# Minibinder mutations against a RelE/ParE family toxin

The target is a RelE/ParE family toxin from a type II toxin-antitoxin system of Flavobacterium sp., or possibly one domain of it. Its binding site combines a helical surface with neighbouring strand and loop residues.

Target sequence: MRKVNFSETAVKNLEDIKFYLISKWAERIYENFKNKLKENINLIATNPEAFPKSDKNIFKCVLIKQITIFYRFNSTEIQILSLFDTRQNPLKINKIK

Starting 93-residue minibinder: HKMKEYREIYEKIVEADENAKDIKEFLKDFLKIGKSDLFIELINNGEKEDVDKLGDIFIYVALEAPAYEDEEDEELQELFEEFRRVLLKALSQ

Predicted structure:
Amino acid sequence: MRKVNFSETAVKNLEDIKFYLISKWAERIYENFKNKLKENINLIATNPEAFPKSDKNIFKCVLIKQITIFYRFNSTEIQILSLFDTRQNPLKINKIK
Amino acid sequence: HKMKEYREIYEKIVEADENAKDIKEFLKDFLKIGKSDLFIELINNGEKEDVDKLGDIFIYVALEAPAYEDEEDEELQELFEEFRRVLLKALSQ
Repeated sequence: MRKVNFSETAVKNLEDIKFYLISKWAERIYENFKNKLKENINLIATNPEAFPKSDKNIFKCVLIKQITIFYRFNSTEIQILSLFDTRQNPLKINKIK
Repeated sequence: HKMKEYREIYEKIVEADENAKDIKEFLKDFLKIGKSDLFIELINNGEKEDVDKLGDIFIYVALEAPAYEDEEDEELQELFEEFRRVLLKALSQ
């Protein structure tokens, strides 16, 4: 069973999403998001080859339209790299904090 | 008694999401449905699978809202605010 870990960028992405959803919307909305994220990470851990490649041995698993789990893996681990395309303007979420 | 009515409201919301050309069209269609007490009852008493699916739609709308903050479309801004008010009312039950 591969070990799953989050990069510093992925942790930051999740913290930004959590703060936004709880502060501007509701804790129940964040809980739904968190559960959906957990489900998709479990799918990735079960079969990391099943999802499309993005580029450079990076895979992507679309969570919802604007949230995509970008990850890579080897025989022993899965690394969650980000929850947004790092080339996108990250200010969309950060501006509304 | 009300499970059929819940299912009908659920299906209308999902259909609105699937058919909308853009988020403005979805918000308009949703608000025709979401202001009723029946929507509040669905969110709090409906089938888990249905409520979860609606949750995915609501997360999507919540995360899309920042992308439109700077747009000069007052109707769209009002639709987002109304959507937020309607949804938070239902979730506070």

All structures and outcomes here come from modelling and, though plausible, await experimental testing. Each variant is built on and compared with the incumbent, the best design so far. Mutations are always in the binder, and the contact partners named are the target's.

## Variant 1

Asn44→Tyr with Leu63→Tyr gives a much poorer predicted binder. Position 44 loses its hydrogen bond to target Arg28. Tyr63, in helix 4, keeps leucine's contacts with target Tyr20, Leu21, Ile64 and Ile67 and adds others, but its hydroxyl may suit this largely nonpolar pocket badly.

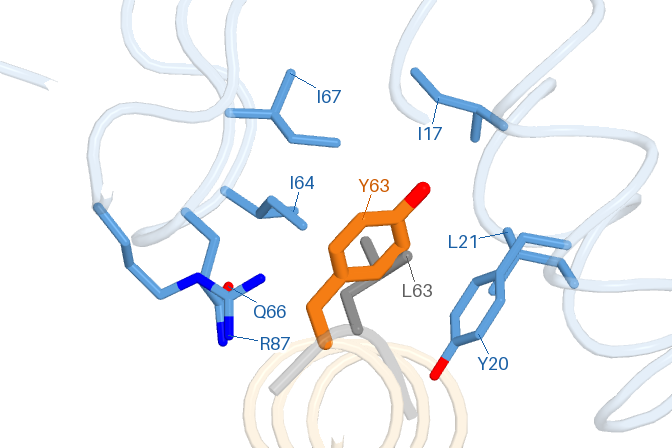
Leu63→Tyr near target Tyr20, Leu21, Ile64 and Ile67, with the old side chain gray, the new one orange and target residues blue. These views use one predicted model apiece and draw its polar contacts as dashes; only those that persist from model to model count as bonds in the text.

## Variant 2

Pro66→His, Phe83→Leu and Leu87→Tyr leave predicted binding about unchanged, and the incumbent stays. The pose shifts: His66 gains a backbone hydrogen bond with target Tyr20 but lacks proline's contacts with Lys92 and Ile96. In helix 5, Leu83 scarcely reaches target Trp25, while Tyr87 preserves leucine's contacts.

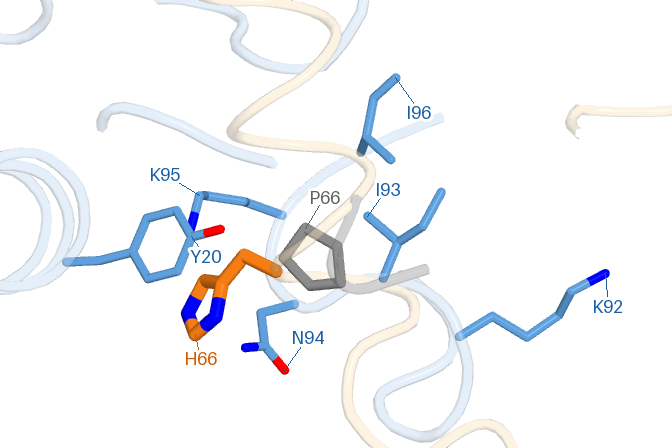
Pro66→His beside target Tyr20, Lys92 and Ile96.

## Variant 3

With Asp56→Glu, Ala62→Ile and Leu87→Lys, the design is a far poorer predicted binder. No reliable pose emerges, so the cause is uncertain. Isoleucine may crowd the spot where alanine meets target Tyr20 and Trp25, or lysine's charge may be unwelcome against target Trp25 and Ile29.

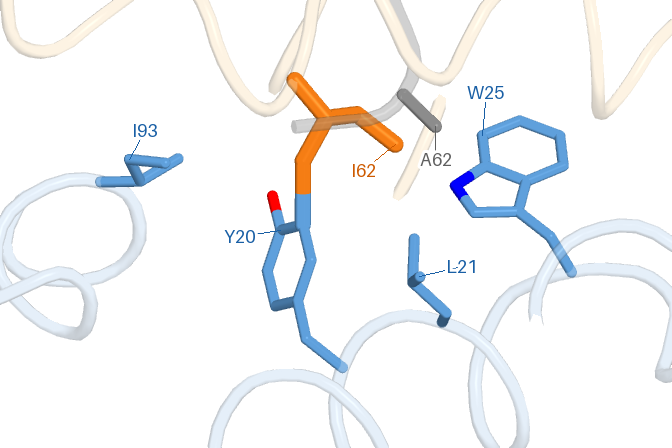
Ala62→Ile with target Tyr20, Leu21 and Trp25.

## Variant 4

Ile59→Phe plus Leu88→Tyr makes a poorer predicted binder. Phe59 retains target Asn32 and Phe33 and adds Lys36 and Ile64, but binder Asp56 no longer packs against Lys36. Tyr88 also gives up most of leucine's contact with target Trp25. Either loss could outweigh the gains.

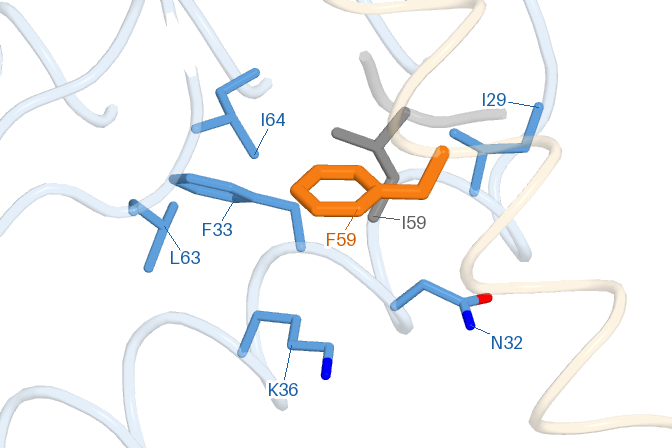
Ile59→Phe among target Asn32, Phe33, Lys36 and Ile64.

## Variant 5

The variant carrying Ala62→Val and Phe83→Tyr is a poorer predicted binder. Both positions still touch target Trp25, and Val62 adds packing against Tyr20, so the contacts offer no clear explanation.

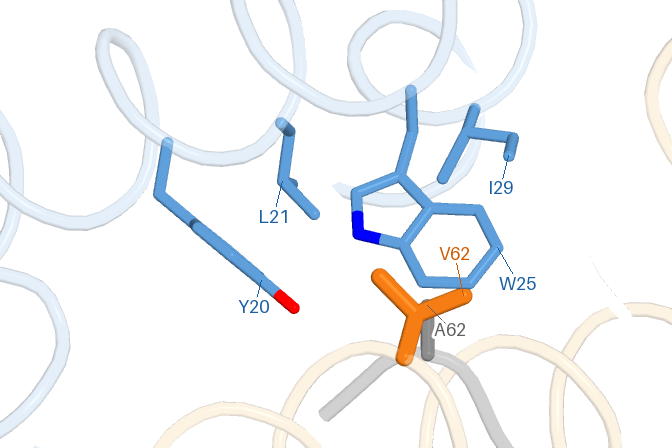
Ala62→Val near target Tyr20 and Trp25.

## Variant 6

Val51→Asp, Ala62→Trp and Glu69→Leu produce a much poorer predicted binder. The complex cannot be modelled with confidence. Positions 51 and 69 only graze the target in the incumbent, so suspicion falls on the large indole replacing alanine against target Trp25.

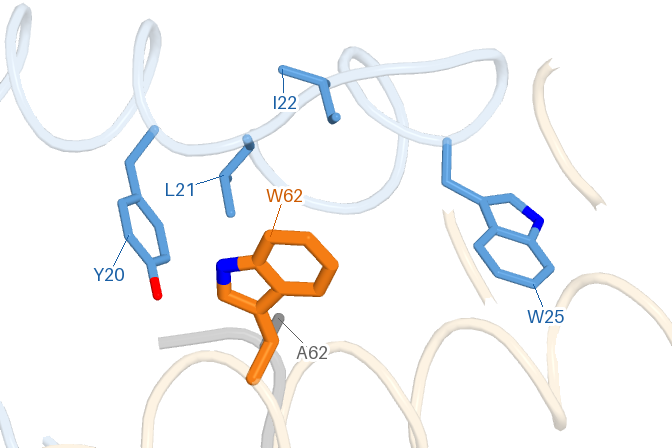
Ala62→Trp with target Tyr20, Leu21 and Trp25.

## Variant 7

Combining Ala62→Asn, Glu69→Asp and Leu91→Ile yields a far poorer predicted binder. There is no dependable pose to inspect. Asparagine brings bulk and polarity to alanine's site beside target Trp25, while a β-branched residue at 91 might disturb leucine's packing against target Arg28 and Ile29.

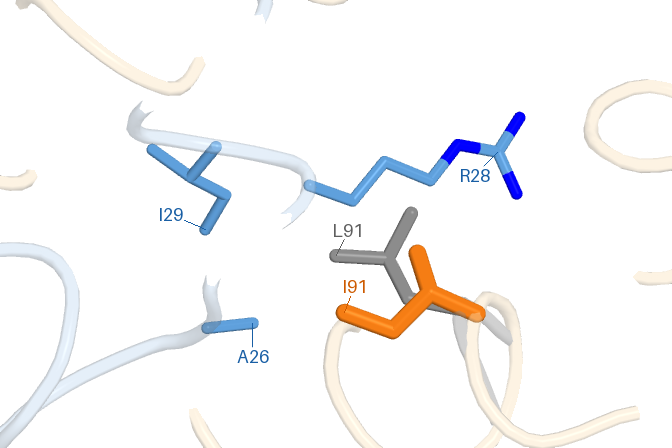
Leu91→Ile, overlaid on the earlier design's pose, near target Ala26, Arg28 and Ile29.

## Variant 8

Asp17→Phe, Leu63→Phe and Leu91→Ala make the design a poorer predicted binder. Phe63 loses target Tyr20 but reaches further, adding Ile17, Phe33, Gln66 and Leu91. Meanwhile, the shortened binder residue 91 loses target Ile29, and binder Leu87 leaves Trp25, so looser helix 5 packing may be responsible. Binder position 17 makes no lasting contact in either form.

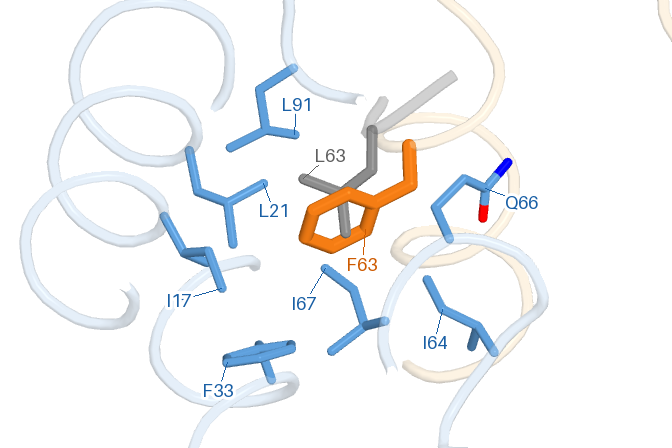
Leu63→Phe among target Ile17, Leu21, Phe33, Ile64, Ile67 and Leu91.

## Variant 9

A design with Asp56→Asn, Tyr60→Leu and Glu69→Phe is a poorer predicted binder. Neutral Asn56 cannot form aspartate's salt bridge with target Lys36, and Leu60 loses tyrosine's packing and backbone hydrogen bond with target Gln66. Phe69 gains target Ile96, apparently too little to compensate.

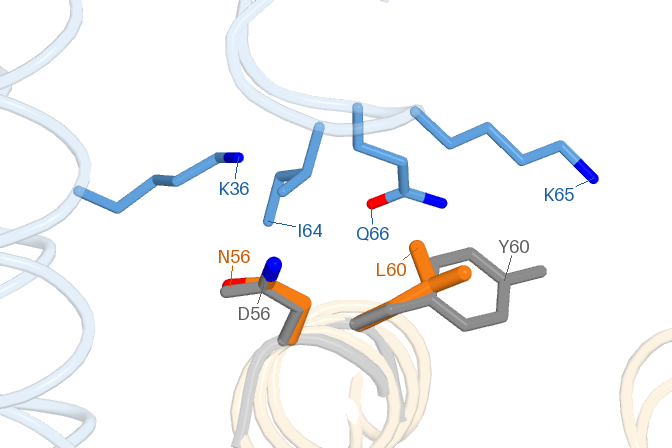
Tyr60→Leu and Asp56→Asn with target Lys36, Lys65 and Gln66.

## Variant 10

Glu64→Met together with Leu87→Phe results in a much poorer predicted binder. Both keep their partners, target Gln66 for position 64 and Trp25 and Ile29 for position 87. Binder Ile43 loses its backbone hydrogen bond with target Arg28, and binder Leu91 loses Ile29, but these changes explain so large a decline only weakly.

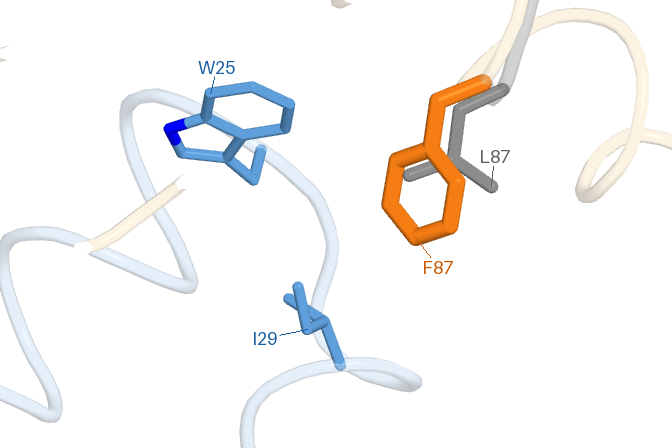
Leu87→Phe against target Trp25 and Ile29.

## Variant 11

Pro66→Ala and Ala67→Glu give a better predicted binder, which becomes the incumbent. Ala66 stays against target Tyr20, gains a backbone hydrogen bond with it, and exchanges Lys92 and Ile96 for Ile93. Glu67 replaces alanine's packing against target Lys92 with a backbone hydrogen bond. Removing proline may relax this end of helix 4, and an acid may suit the target's lysine-rich tail, but their contributions cannot be separated.

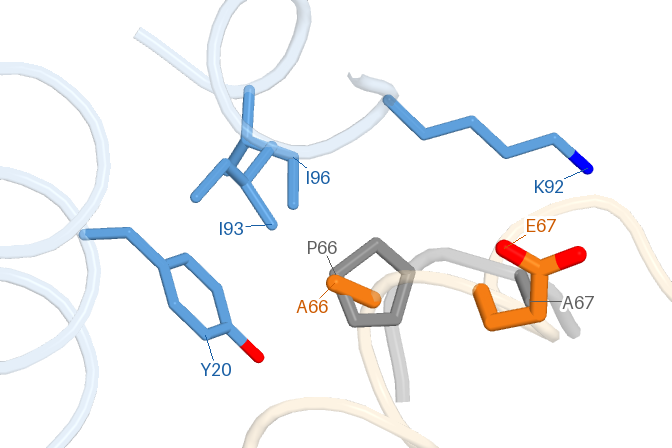
Pro66→Ala and Ala67→Glu beside target Tyr20, Lys92, Ile93 and Ile96.

## Variant 12

After Glu67→Leu and Glu69→Arg, the design is neither a better nor a poorer predicted binder, and the incumbent stands. Leu67 packs against target Lys92 instead of hydrogen bonding. Arg69, in a loop, leaves target Ile96 to bond with the backbone of Lys95 and Lys97. This edge of the interface seems to accept varied chemistry.

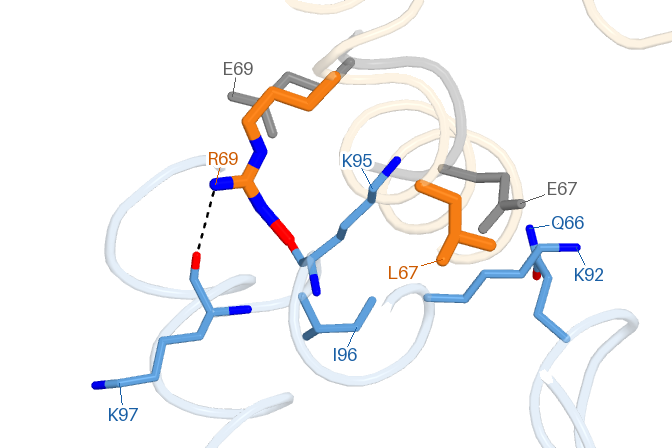
Glu67→Leu and Glu69→Arg along target Lys92, Lys95, Ile96 and Lys97.

## Variant 13

Gly55→Phe, Leu63→Phe and Tyr68→Lys deliver a better predicted binder, and all three are carried forward. Where glycine hardly met target Asn32, Phe55 covers Arg28, Ile29 and Asn32. Phe63 gives up target Tyr20 but adds Ile17, Leu21, Ile64 and Leu91, and binder Glu64 gains a salt bridge with target Lys65. Position 68 has no persistent contact before or after. Fuller nonpolar packing probably helps, although Phe63 also appears in the poorer variant 8 and cannot be credited alone.

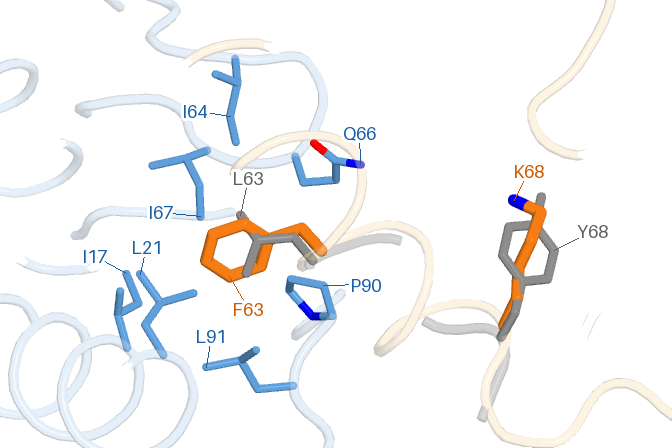
Leu63→Phe and Tyr68→Lys with target Ile17, Leu21, Ile64, Ile67 and Leu91.

## Variant 14

With Ala62→Leu and Glu64→Ser, the result is a far poorer predicted binder. Ser64 keeps the hydrogen bond to target Gln66 but loses the Lys65 salt bridge. Leu62 retains alanine's contacts and adds target Ile29, yet every replacement of Ala62 so far accompanies a decline, suggesting limited room.

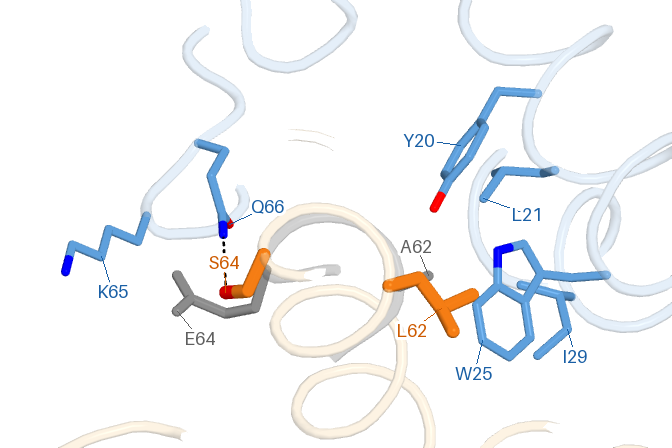
Ala62→Leu and Glu64→Ser near target Tyr20, Trp25, Ile29, Lys65 and Gln66.

## Variant 15

Tyr60→Phe, Phe63→Tyr and Glu64→Tyr add up to a poorer predicted binder. Phe60 preserves tyrosine's contacts, so they evidently need no hydroxyl. Tyr63 exchanges target Ile17, Ile64 and Leu91 for Tyr20 and Pro90, while Tyr64 loses both the Lys65 salt bridge and the Gln66 hydrogen bond. Either could contribute.

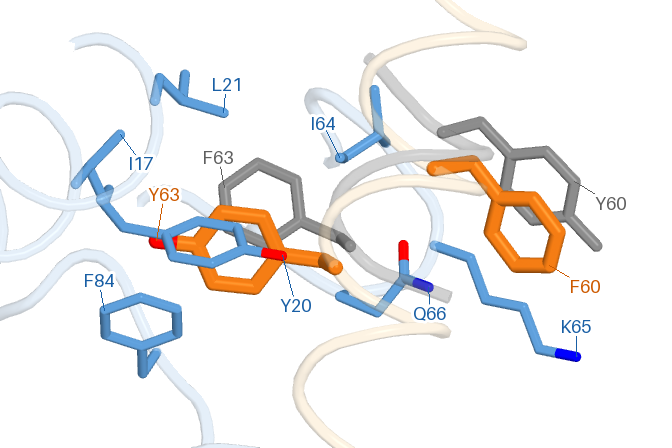
Phe63→Tyr and Tyr60→Phe with target Ile17, Tyr20, Leu21, Lys65 and Gln66.

## Variant 16

Phe58→Leu and Glu64→Thr make a comparable predicted binder, and neither is retained. Leu58 packs against target Ile29, which phenylalanine only brushed. Thr64 keeps the Gln66 hydrogen bond without the Lys65 salt bridge. That bridge may therefore be dispensable, pointing further toward Leu62 as the difficulty in variant 14.

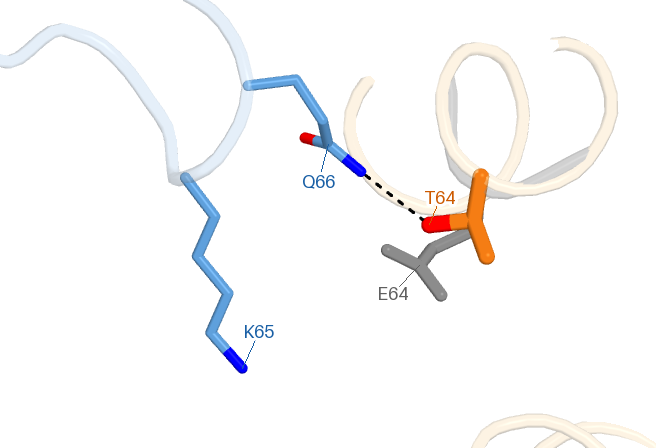
Glu64→Thr beside target Lys65 and Gln66.

## Variant 17

The pair Ile43→Ser and Phe63→Tyr gives a poorer predicted binder. Ser43, in helix 3, maintains the backbone hydrogen bond with target Arg28. Tyr63 leaves target Ile17, Leu21, Ile64 and Leu91 and picks up Tyr20 and Phe84. As in variants 1 and 15, the pocket may disfavor a hydroxyl.

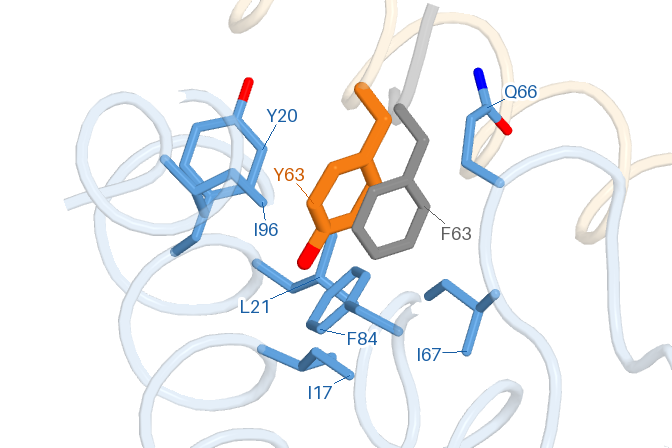
Phe63→Tyr near target Ile17, Tyr20, Leu21, Ile67 and Phe84.

## Variant 18

Introducing Phe58→Met, Phe63→Arg and Leu88→Met makes a much poorer predicted binder. The methionines behave much like the residues they replace. Arg63 bonds to the backbone of target Gln66 but abandons Ile17, Leu21, Ile64 and Leu91, consistent with a charged group being ill suited to the pocket.

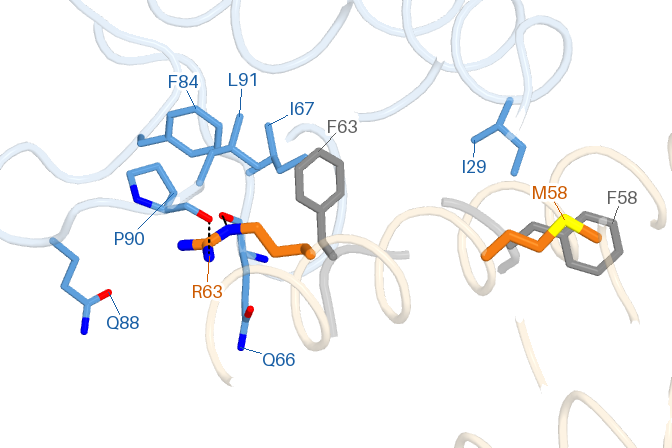
Phe63→Arg and Phe58→Met with target Ile29, Gln66, Ile67 and Phe84.

## Variant 19

Phe63→Ser, Arg84→Lys and Leu87→Phe leave a far poorer predicted binder. Lys84 retains arginine's hydrogen bond to the target Lys24 backbone and its packing against Trp25, while Phe87 adds Ile29. Ser63 offers only a hydrogen bond to target Gln66, so the vacated pocket is the likeliest cause.

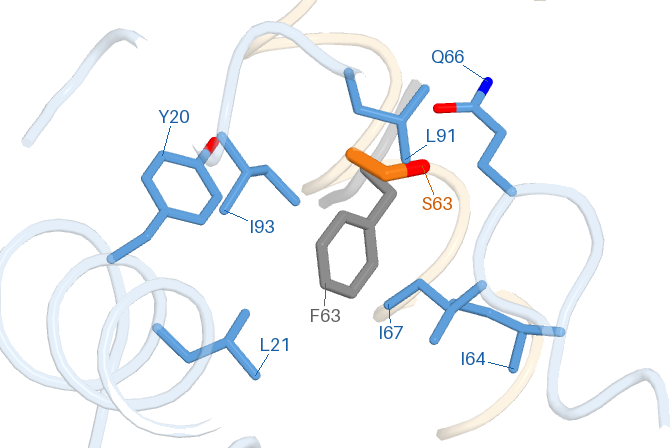
Phe63→Ser among target Leu21, Ile64, Gln66, Ile67 and Leu91.

## The best design and what the predictions favor

Variant 13 is the best design overall, a far better predicted binder than the start, with a confidently modelled interface. It carries Gly55→Phe, Leu63→Phe, Pro66→Ala, Ala67→Glu and Tyr68→Lys.

Final sequence: HKMKEYREIYEKIVEADENAKDIKEFLKDFLKIGKSDLFIELINNGEKEDVDKLFDIFIYVAFEAAEKEDEEDEELQELFEEFRRVLLKALSQ

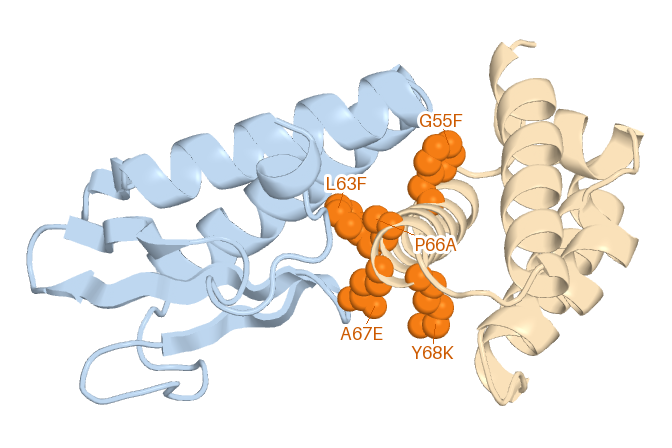
The whole final complex, with the target pale blue, the binder pale orange and side chains differing from the start as orange spheres.

Since mutations are always combined, preferences at single positions remain inferences. Helix 4 carries most of the interface. The predictions favor a large nonpolar residue at binder position 63, in the pocket of target Ile17, Leu21, Ile64, Ile67 and Leu91. They also favor Phe55 across target Arg28, Ile29 and Asn32, Ile59 against Phe33, and small alanines at 62 and 66 beside Tyr20.

Around this core, the models favor an acid at binder position 56 for target Lys36 and an aromatic ring at 60 against Lys65 and Gln66. A hydrogen-bonding side chain at 64 suits target Gln66, while positions 67 and 69 appear more tolerant. In helix 5, binder Phe83, Arg84, Leu87 and Leu88 pack around target Trp25, and binder Leu91 covers Arg28 and Ile29.

The predictions argue against anything larger than alanine at binder position 62, a hydroxyl or charge at 63, and changes that give up the Lys36 salt bridge or thin the packing of helix 5.